# Mutating a minibinder against an Empedobacter DUF4269 protein

The target is a DUF4269 domain-containing protein from Empedobacter.

Target sequence: MMQNFLTIDYLEHGNEIQHNVFHLLRNHQILEKLDTYKPIVIGTIPIEINIENSDIDIIGETSNFENATNHLTENFSHYFEFKINQLINNNEICLTCNFRIDTFEIEIYLENKIPTEQNAYRHMLIEAKLLEKFDEPFKNKIIELKKNGYKTEPAFAKVLELKGNPYLALLEYEVD

Starting binder sequence: MDFDDLEQSYIISRNEDKKDKDGEDYFDLKKTDDDGEYEYIFTYEEVKEFLSKRGFPFVFPKRR

A model of the two together, with the target as the first chain:
Amino acid sequence: MMQNFLTIDYLEHGNEIQHNVFHLLRNHQILEKLDTYKPIVIGTIPIEINIENSDIDIIGETSNFENATNHLTENFSHYFEFKINQLINNNEICLTCNFRIDTFEIEIYLENKIPTEQNAYRHMLIEAKLLEKFDEPFKNKIIELKKNGYKTEPAFAKVLELKGNPYLALLEYEVD
Amino acid sequence: MDFDDLEQSYIISRNEDKKDKDGEDYFDLKKTDDDGEYEYIFTYEEVKEFLSKRGFPFVFPKRR
């Protein structure tokens, strides 16, 4: 059965890193402070393919980027290495907000799109399905590629021998 | 977050090391397109105008 990634309760009883992430997020009230953005924790930690120094990645939605910039600054600018970037990619605006707590880097990504429709969420769901479908050697190949510098989606595409842009190819793999 | 397959991208952030004559932070702008990568250090008004001429808002508030 597919894990419900829309809340973080599953992290509390997961592996040691997942457990630490759950308590970090609770102790600092990170998701509560992001509530207006309908935050979802995504990336490698939820699906247990994280390697050493993996980030805590959180996506969210906003239609008012100036207000979001102010709000993120008010809530998070006291953390180490706090930085906000405005990005414009293919004529689309998004924000990243990065900071560090303990050994974890936290990255918040906001764009004007429902979080469950964002590519990061869709990628994580496909990756979770593949990890459930295939065996431990498959997972180990992914982890080894990531340890050698591959990003997650390129690692999956390489093991699956997908052609073209890995980020697009994985989305098409889910087409059913 | 990976932004692969970008035709044109801009990354804008506050430069906390450089202030204009009024004490406002400068801003770093990195532009990437088919011609390469370009880096600018703009005043608040310069980055706002740069983005406006290209049809984009500037999302950082003025600190005054």
């Amino acid at each position: 059965m597919m894990q419900n990634f829309l809340t973080i309760d599953y992290l509390e009883h997961g592996n040691e890193i997942q457990h630490n992430v759950f308590h970090l997020l609770r102790n600092h009230q990170i998701l509560e402070k992001l509530d207006t953005y309908k935050p979802i924790v995504i990336g490698t930690i939820p699906i247990e393919i994280n390697i050493e120094n993996s980030d805590i990645d959180i996506i969210g939605e906003t239609s008012n980027f100036e207000n979001a910039t102010n709000h993120l600054t008010e809530n998070f600018s006291h953390y180490f290495e706090f930085k906000i970037n405005q990005l414009i990619n293919n004529n689309e605006i998004c924000l990243t907000c990065n900071f560090r707590i303990d050994t974890f880097e936290i990255e918040i990504y906001l764009e004007n799109k429902i979080p469950t429709e964002q590519n990061a969420y869709r990628h994580m769901l496909i990756e979770a399905k593949l990890l459930e479908k295939f065996d431990e050697p498959f997972k180990n190949k992914i982890i080894e590629l990531k340890k050698n510098g591959y990003k997650t989606e390129p690692a999956f595409a390489k093991v699956l021998e997908l052609k073209g842009n890995p980020y697009l190819a994985l989305l098409e793999y889910e087409v059913d | 977050m990976d932004f692969d397959d970008l035709e044109q991208s801009y990354i804008i952030s506050r430069n906390e090391d450089k202030k204009d004559k009024d004490g406002e932070d400068y801003f770093d702008l990195k532009k990437t397109d088919d011609d390469g990568e370009y880096e600018y250090i703009f005043t608040y008004e310069e980055v706002k105008e740069f983005l406006s001429k290209r049809g984009f808002p500037f999302v950082f508030p003025k600190r005054r």

All structures here are computer-generated, and every effect on binding is predicted from them rather than measured.

## Candidate 1: L51Q

L51, in the binder's helix, only grazes target Q86 and I88. Per the model, L51Q probably impairs recognition severely relative to the starting design, our initial baseline. The variant has no reliable bound position. So little contact hardly explains this, but leucine may support the binder's own fold in a way that polar glutamine cannot.

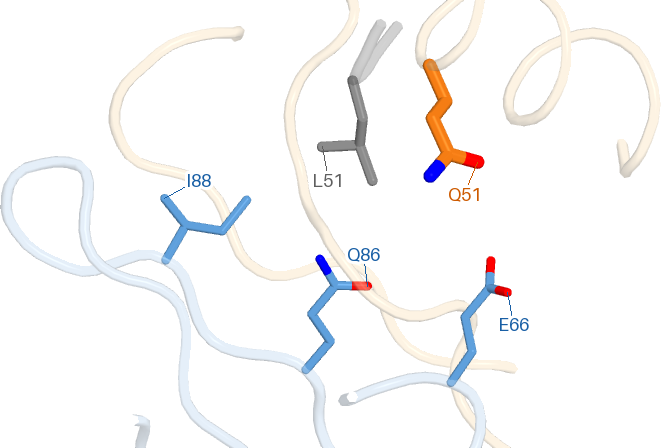
L51Q overlaid on the baseline pose near target E66, Q86 and I88, with the old side chain gray, the new one orange and target residues blue. Here and below, any dashes link polar atoms that lie close in one sampled model; a bond that most other predictions lack is treated as absent in the text.

## Candidate 2: L6I, L51K and F60S

Alongside L51, this candidate changes binder L6, which rests on target N89, and binder F60, which covers target I84, N85 and Q86. Binding is expected to decrease sharply from the baseline. The model cannot place the binder with confidence. Losing hydrophobic bulk at 51 or 60 is a plausible cause, though the effects cannot be separated.

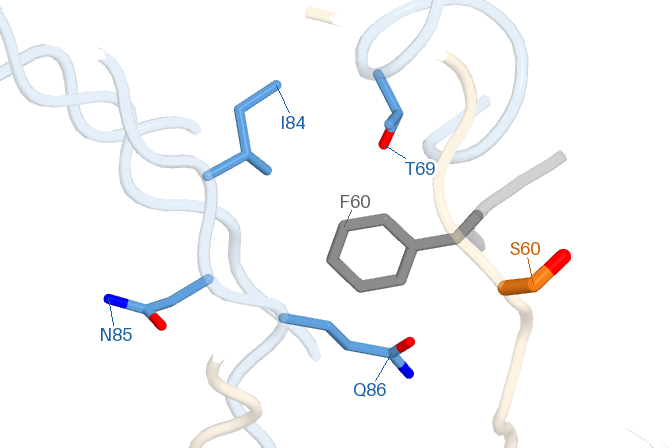
F60S overlaid on the baseline pose, with target T69, I84, N85 and Q86.

## Candidate 3: F3Y

F3, in the binder's N-terminal loop, lies against target L87, N89, C94 and Y109. In this model, F3Y appears to leave binding no better or worse, so the baseline stands. Y3 makes no lasting contact, suggesting that the original packing contributes little.

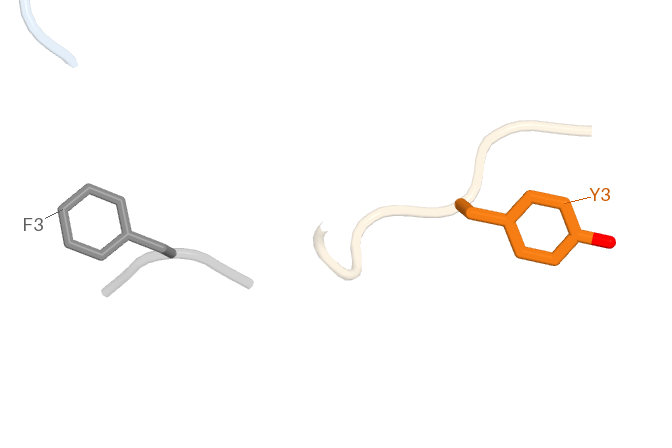
F3Y, with the old binder overlaid on the new pose.

## Candidate 4: F60Y

F60, in the binder's C-terminal loop, sits on target I84, N85 and Q86. Against the baseline, F60Y lowers predicted affinity. Tyrosine touches target T69 and I84 and hydrogen-bonds to the I84 backbone, but gives up packing on N85 and Q86. The new bond apparently fails to repay the lost fit and the cost of stripping water from a hydroxyl.

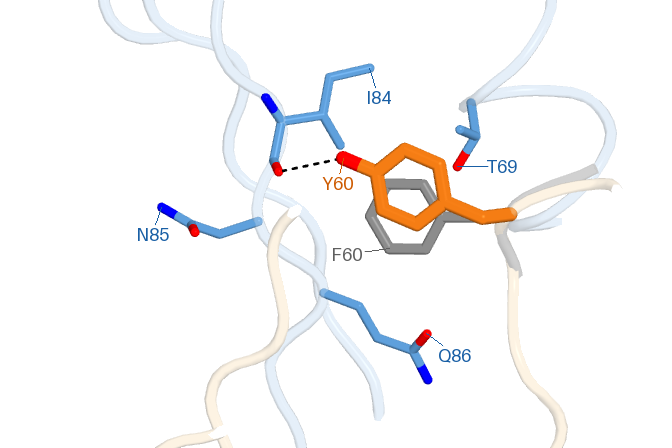
F60Y beside target T69, I84, N85 and Q86.

## Candidate 5: F3N, I11S and F60Y

Binder F3 and F60 change together with I11, a strand residue touching target N85 and L87. With these mutations, the binder is expected to bind less tightly. N3 has no stable contact, S11 only brushes the target, and Y60 again bonds to the backbone of target I84. F60Y alone gives a similar decline and could account for this one.

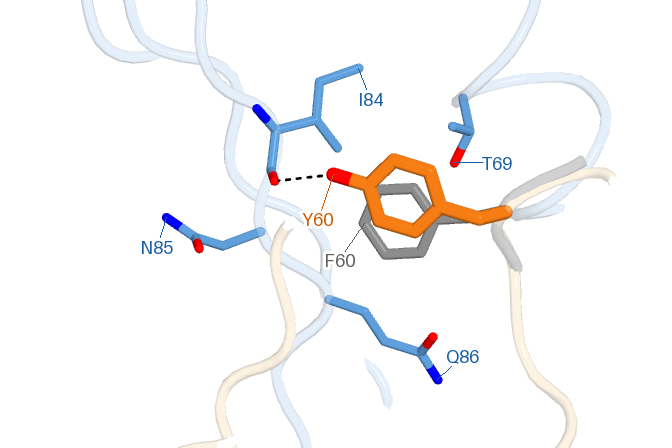
F60Y in the triple mutant, with target T69, I84, N85 and Q86.

## Candidate 6: Q8K

Binder loop residue Q8 shares a backbone hydrogen bond with target N90. Per the model, Q8K probably leaves recognition intact, and it is not adopted. K8 merely skims the target, and binder E7 also loses its bond to N90, so these loop bonds seem dispensable.

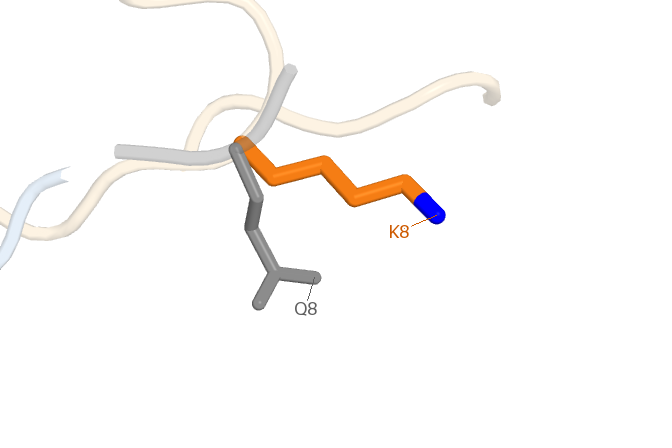
Close-up of Q8K.

## Candidate 7: F56N

Binder loop residue F56 leans on target I88 and N91. With F56N, binding is expected to decrease relative to the baseline. N56 retains only the I88 contact, and binder E7 loses its bond to target N90. A small polar amide is probably a poor partner for isoleucine.

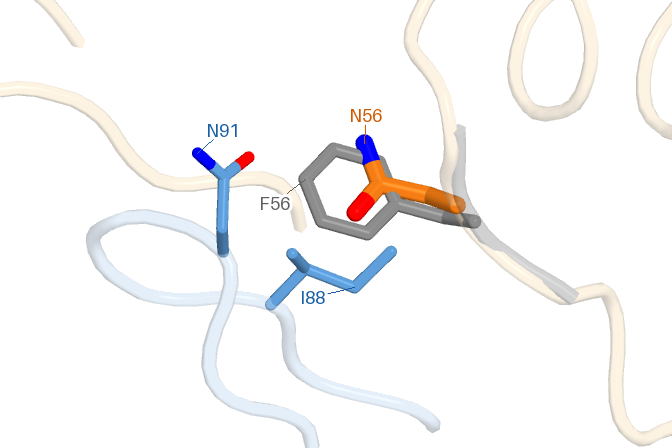
F56N beside target I88 and N91.

## Candidate 8: V59R

Binder loop residue V59 nestles against target F65, E66 and Q86, and its backbone bonds to Q86. In this model, V59R appears to leave the binder far worse at binding. No dependable pose emerges. Arginine is likely too long and polar for this spot, despite the nearby negative charge of E66.

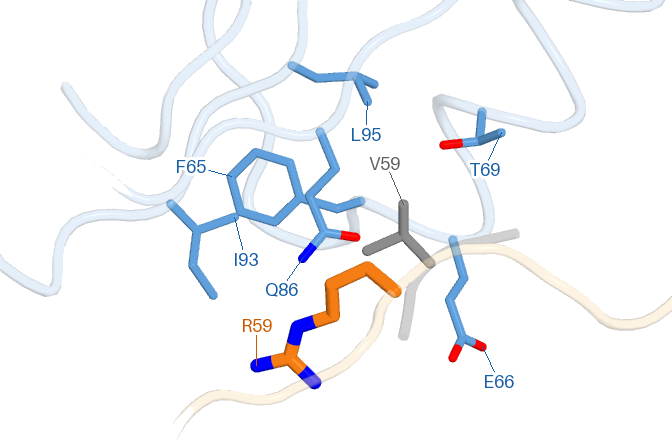
V59R among target F65, E66, T69, Q86, I93 and L95.

## Candidate 9: F3A, D5S and I12E

Besides F3, this candidate alters binder D5, which hardly reaches the target, and strand residue I12, which packs against target Q86 and pairs with its backbone. The combination greatly lowers predicted affinity from the baseline. The bound position becomes uncertain. Charge on the pairing strand is a reasonable suspect, but I12E is not tested alone.

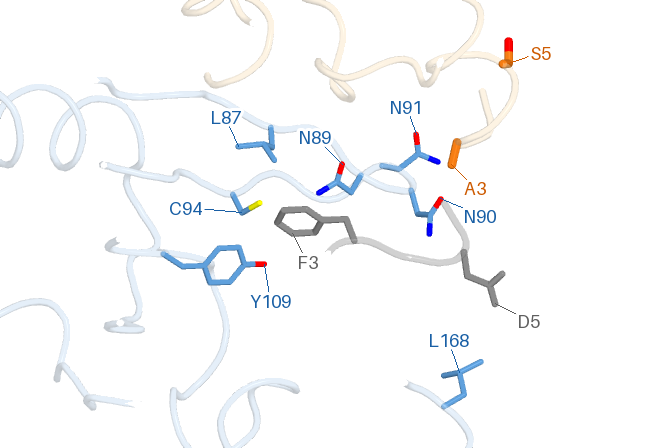
F3A and D5S overlaid on the baseline pose, near target residues including L87, N89, N90 and Y109.

## Candidate 10: M1L, F3L and S9K

Binder M1 touches target Y109 and A120 and bonds through its backbone to E107. Binder F3 also meets Y109, while S9 grazes target I88 and N89. With all three mutated, the binder is expected to bind about as tightly, and the baseline stays. Neither leucine holds a contact and K9 remains peripheral, again suggesting that the N-terminus is no anchor.

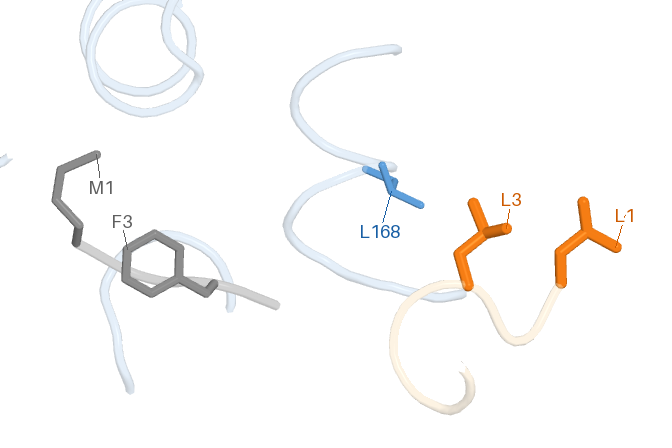
M1L and F3L near target L168, with the old binder overlaid on the new pose.

## Candidate 11: M1F, E7D and P61S

In the binder's loops, M1 contacts target E107, Y109 and A120, the E7 backbone bonds to target N90, and P61 rests on target N70. Per the model, these mutations probably enhance recognition, and all three enter the baseline.

F1 has no persistent contact and D7 only brushes N90, but S61 hydrogen-bonds to E66 and N70 on a target helix. Binder V59 shifts its packing from target E66 to T69. Serine's fit to these polar side chains may explain the gain, although no candidate isolates it.

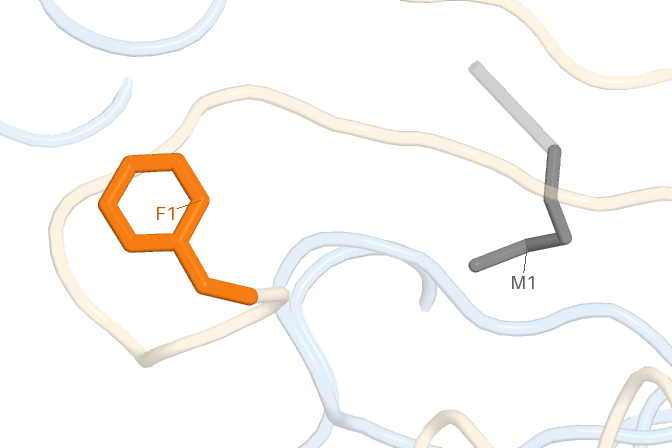
M1F, with the old binder overlaid on the new pose.

## Candidate 12: E16F

E16, in the loop after the binder's first strand, has no regular partner on the target. With E16F, binding is expected to increase, making this the new baseline.

F16 settles against target F82 and I84. Hydrogen bonds also appear from binder S13, R14 and V59 to target N85, I84 and T69, respectively. The ring probably covers an unused hydrophobic patch and helps extend the strand pairing.

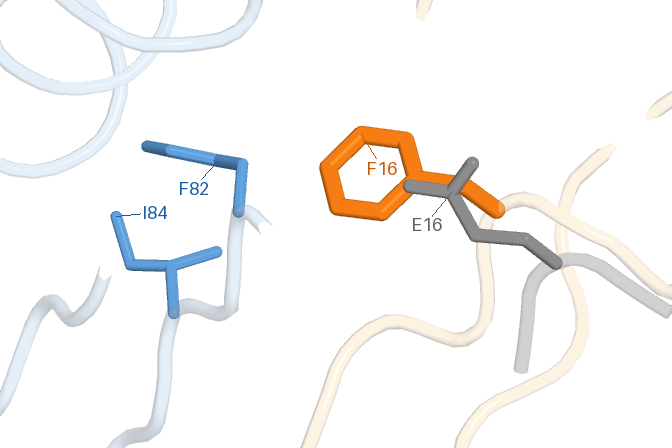
E16F beside target F82 and I84.

## Candidate 13: I12N

Binder I12 engages target Q86 through packing and backbone pairing. In this model, I12N appears to make binding much worse. No trustworthy pose remains. Asparagine has the same backbone groups, so isoleucine's hydrophobic bulk and preference for strands are probably what matter.

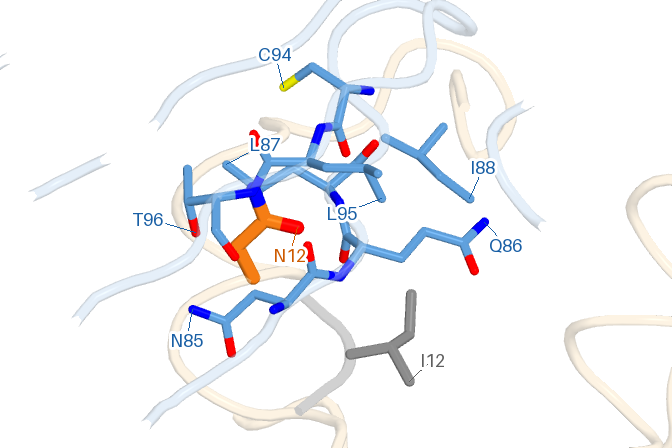
I12N overlaid on the baseline pose, with target N85 to I88 and C94 to T96.

## Candidate 14: F56W

Binder F56 still contacts target I88 and N91. Relative to the baseline, F56W lowers predicted affinity. Tryptophan keeps both partners and adds target I93, so the contacts do not explain the decline. The larger ring may fit awkwardly.

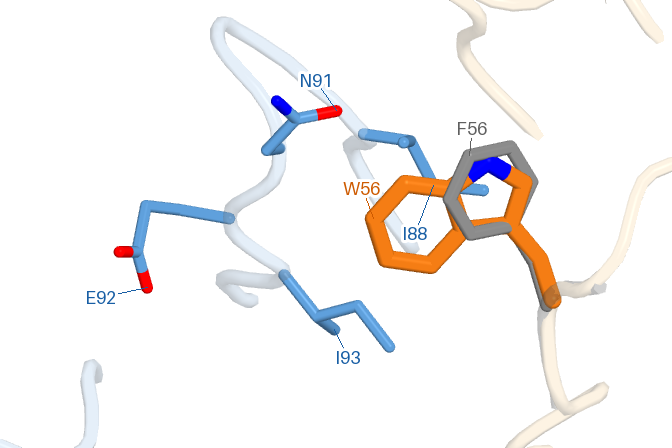
F56W beside target I88, N91, E92 and I93.

## Candidate 15: F3S, F16W and L51R

In the binder, F3 now lacks a stable contact, F16 covers target F82 and I84, and L51 skims target Q86 and I88. With these mutations, the binder is expected to bind far less tightly. Its placement is unreliable, as in every candidate with a polar or charged residue at 51. That casts suspicion on L51R and leaves the effect of F16W unknown.

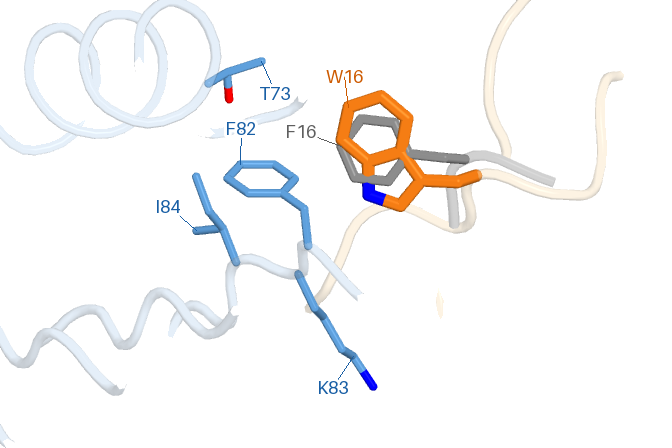
F16W near target T73, F82, K83 and I84.

## Candidate 16: F60Y

In the current baseline, binder F60 touches target T69, I84, N85 and Q86. Per the model, F60Y probably impairs recognition greatly. Y60 bonds to the I84 backbone as before, while binder R14 loses its bond there and binder F16 loses its packing on target F82 and I84. The hydroxyl may compete with the extended strand pairing, which would explain the larger penalty in this background.

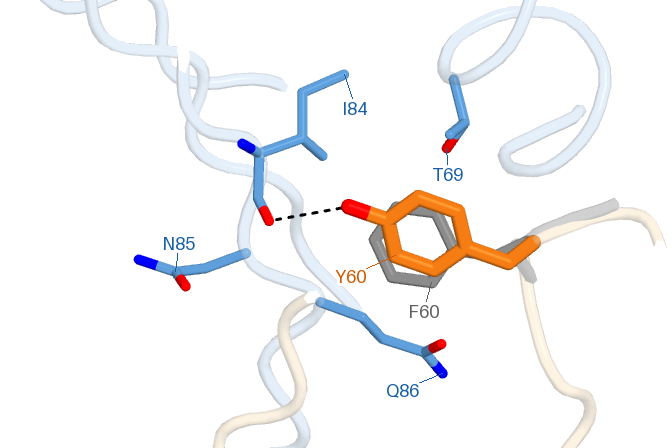
F60Y with target T69, I84, N85 and Q86.

## Candidate 17: F60L

Leucine now replaces the same binder ring over target T69 and I84 to Q86. Binding is expected to fall far below the baseline. L60 reaches only I84 and Q86, and binder S13, R14 and F16 each lose a contact. Binder F1 gains packing on target I59, E107 and A120, evidently without compensating. The full ring seems to brace the neighboring interface.

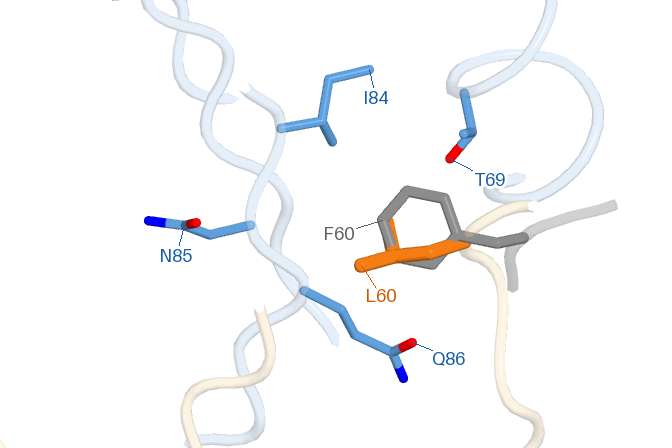
F60L with target T69, I84, N85 and Q86.

## Candidate 18: F1M

Binder F1 has no consistent target contact, and F1M restores the starting residue. In this model, the reversion appears to leave the binder better at binding, and it joins the baseline. M1 finds no steady partner either, and the only added packing is between binder S61 and target E66, so the cause is unclear. The result suggests that candidate 11 owes its gain to E7D, P61S or both.

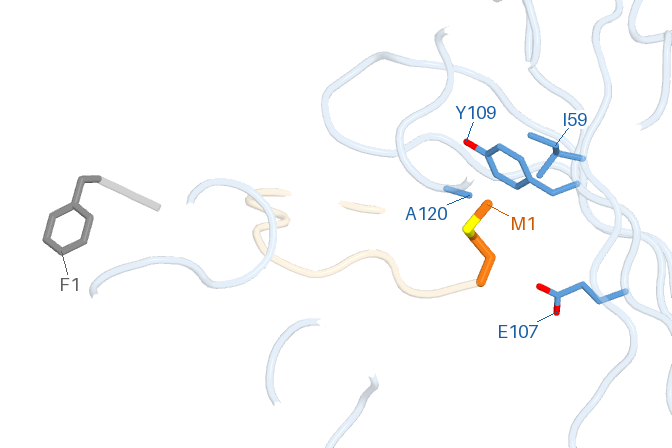
F1M near target I59, E107, Y109 and A120, with the old binder overlaid on the new pose.

## Candidate 19: F56L

Binder F56 lies against target I88 and N91. F56L keeps predicted affinity about level with the baseline and is not carried forward. L56 touches only I88, which binder I12 now contacts too. Asparagine keeps the same partner yet fares worse, so a moderately sized hydrophobic group probably matters more here than aromaticity.

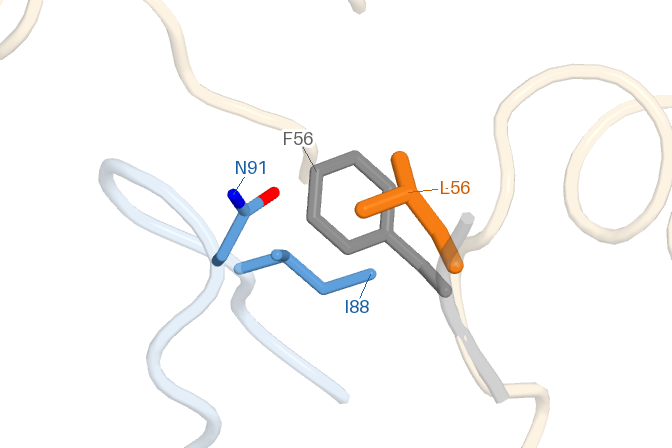
F56L beside target I88 and N91.

## The final design

The best design is candidate 18, which differs from the start by E7D, E16F and P61S. It is predicted to bind far better than the starting binder, with a confidently modelled interface.

Final sequence: MDFDDLDQSYIISRNFDKKDKDGEDYFDLKKTDDDGEYEYIFTYEEVKEFLSKRGFPFVFSKRR

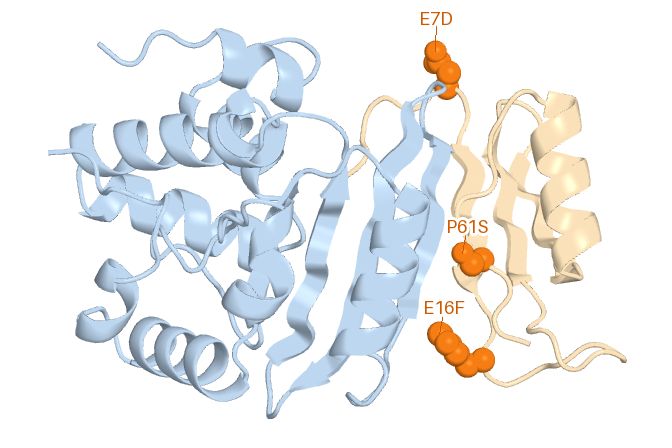
The final complex, with the target pale blue, the binder pale orange and the E7D, E16F and P61S side chains as orange spheres.

## What this target wants from a binder

The predictions favor a binder strand whose Y10 and I12 backbones pair with target I88 and Q86, supported by well-fitted hydrophobic side chains. On the binder, that means isoleucine at 12, phenylalanine at 16 over target T73, F82 and I84, and phenylalanine at 60 over target T69, I84 and N85. They also favor compact valine at 59 against target F65, and phenylalanine or leucine at 56 against target I88. Serine at 61 appears to suit target E66 and N70, though its individual contribution is untested.

Binder positions 3, 8 and 9 seem tolerant. The predictions argue against polar or charged residues at 12 and 51, arginine at 59, asparagine or tryptophan at 56, and even the conservative swaps to tyrosine or leucine at 60.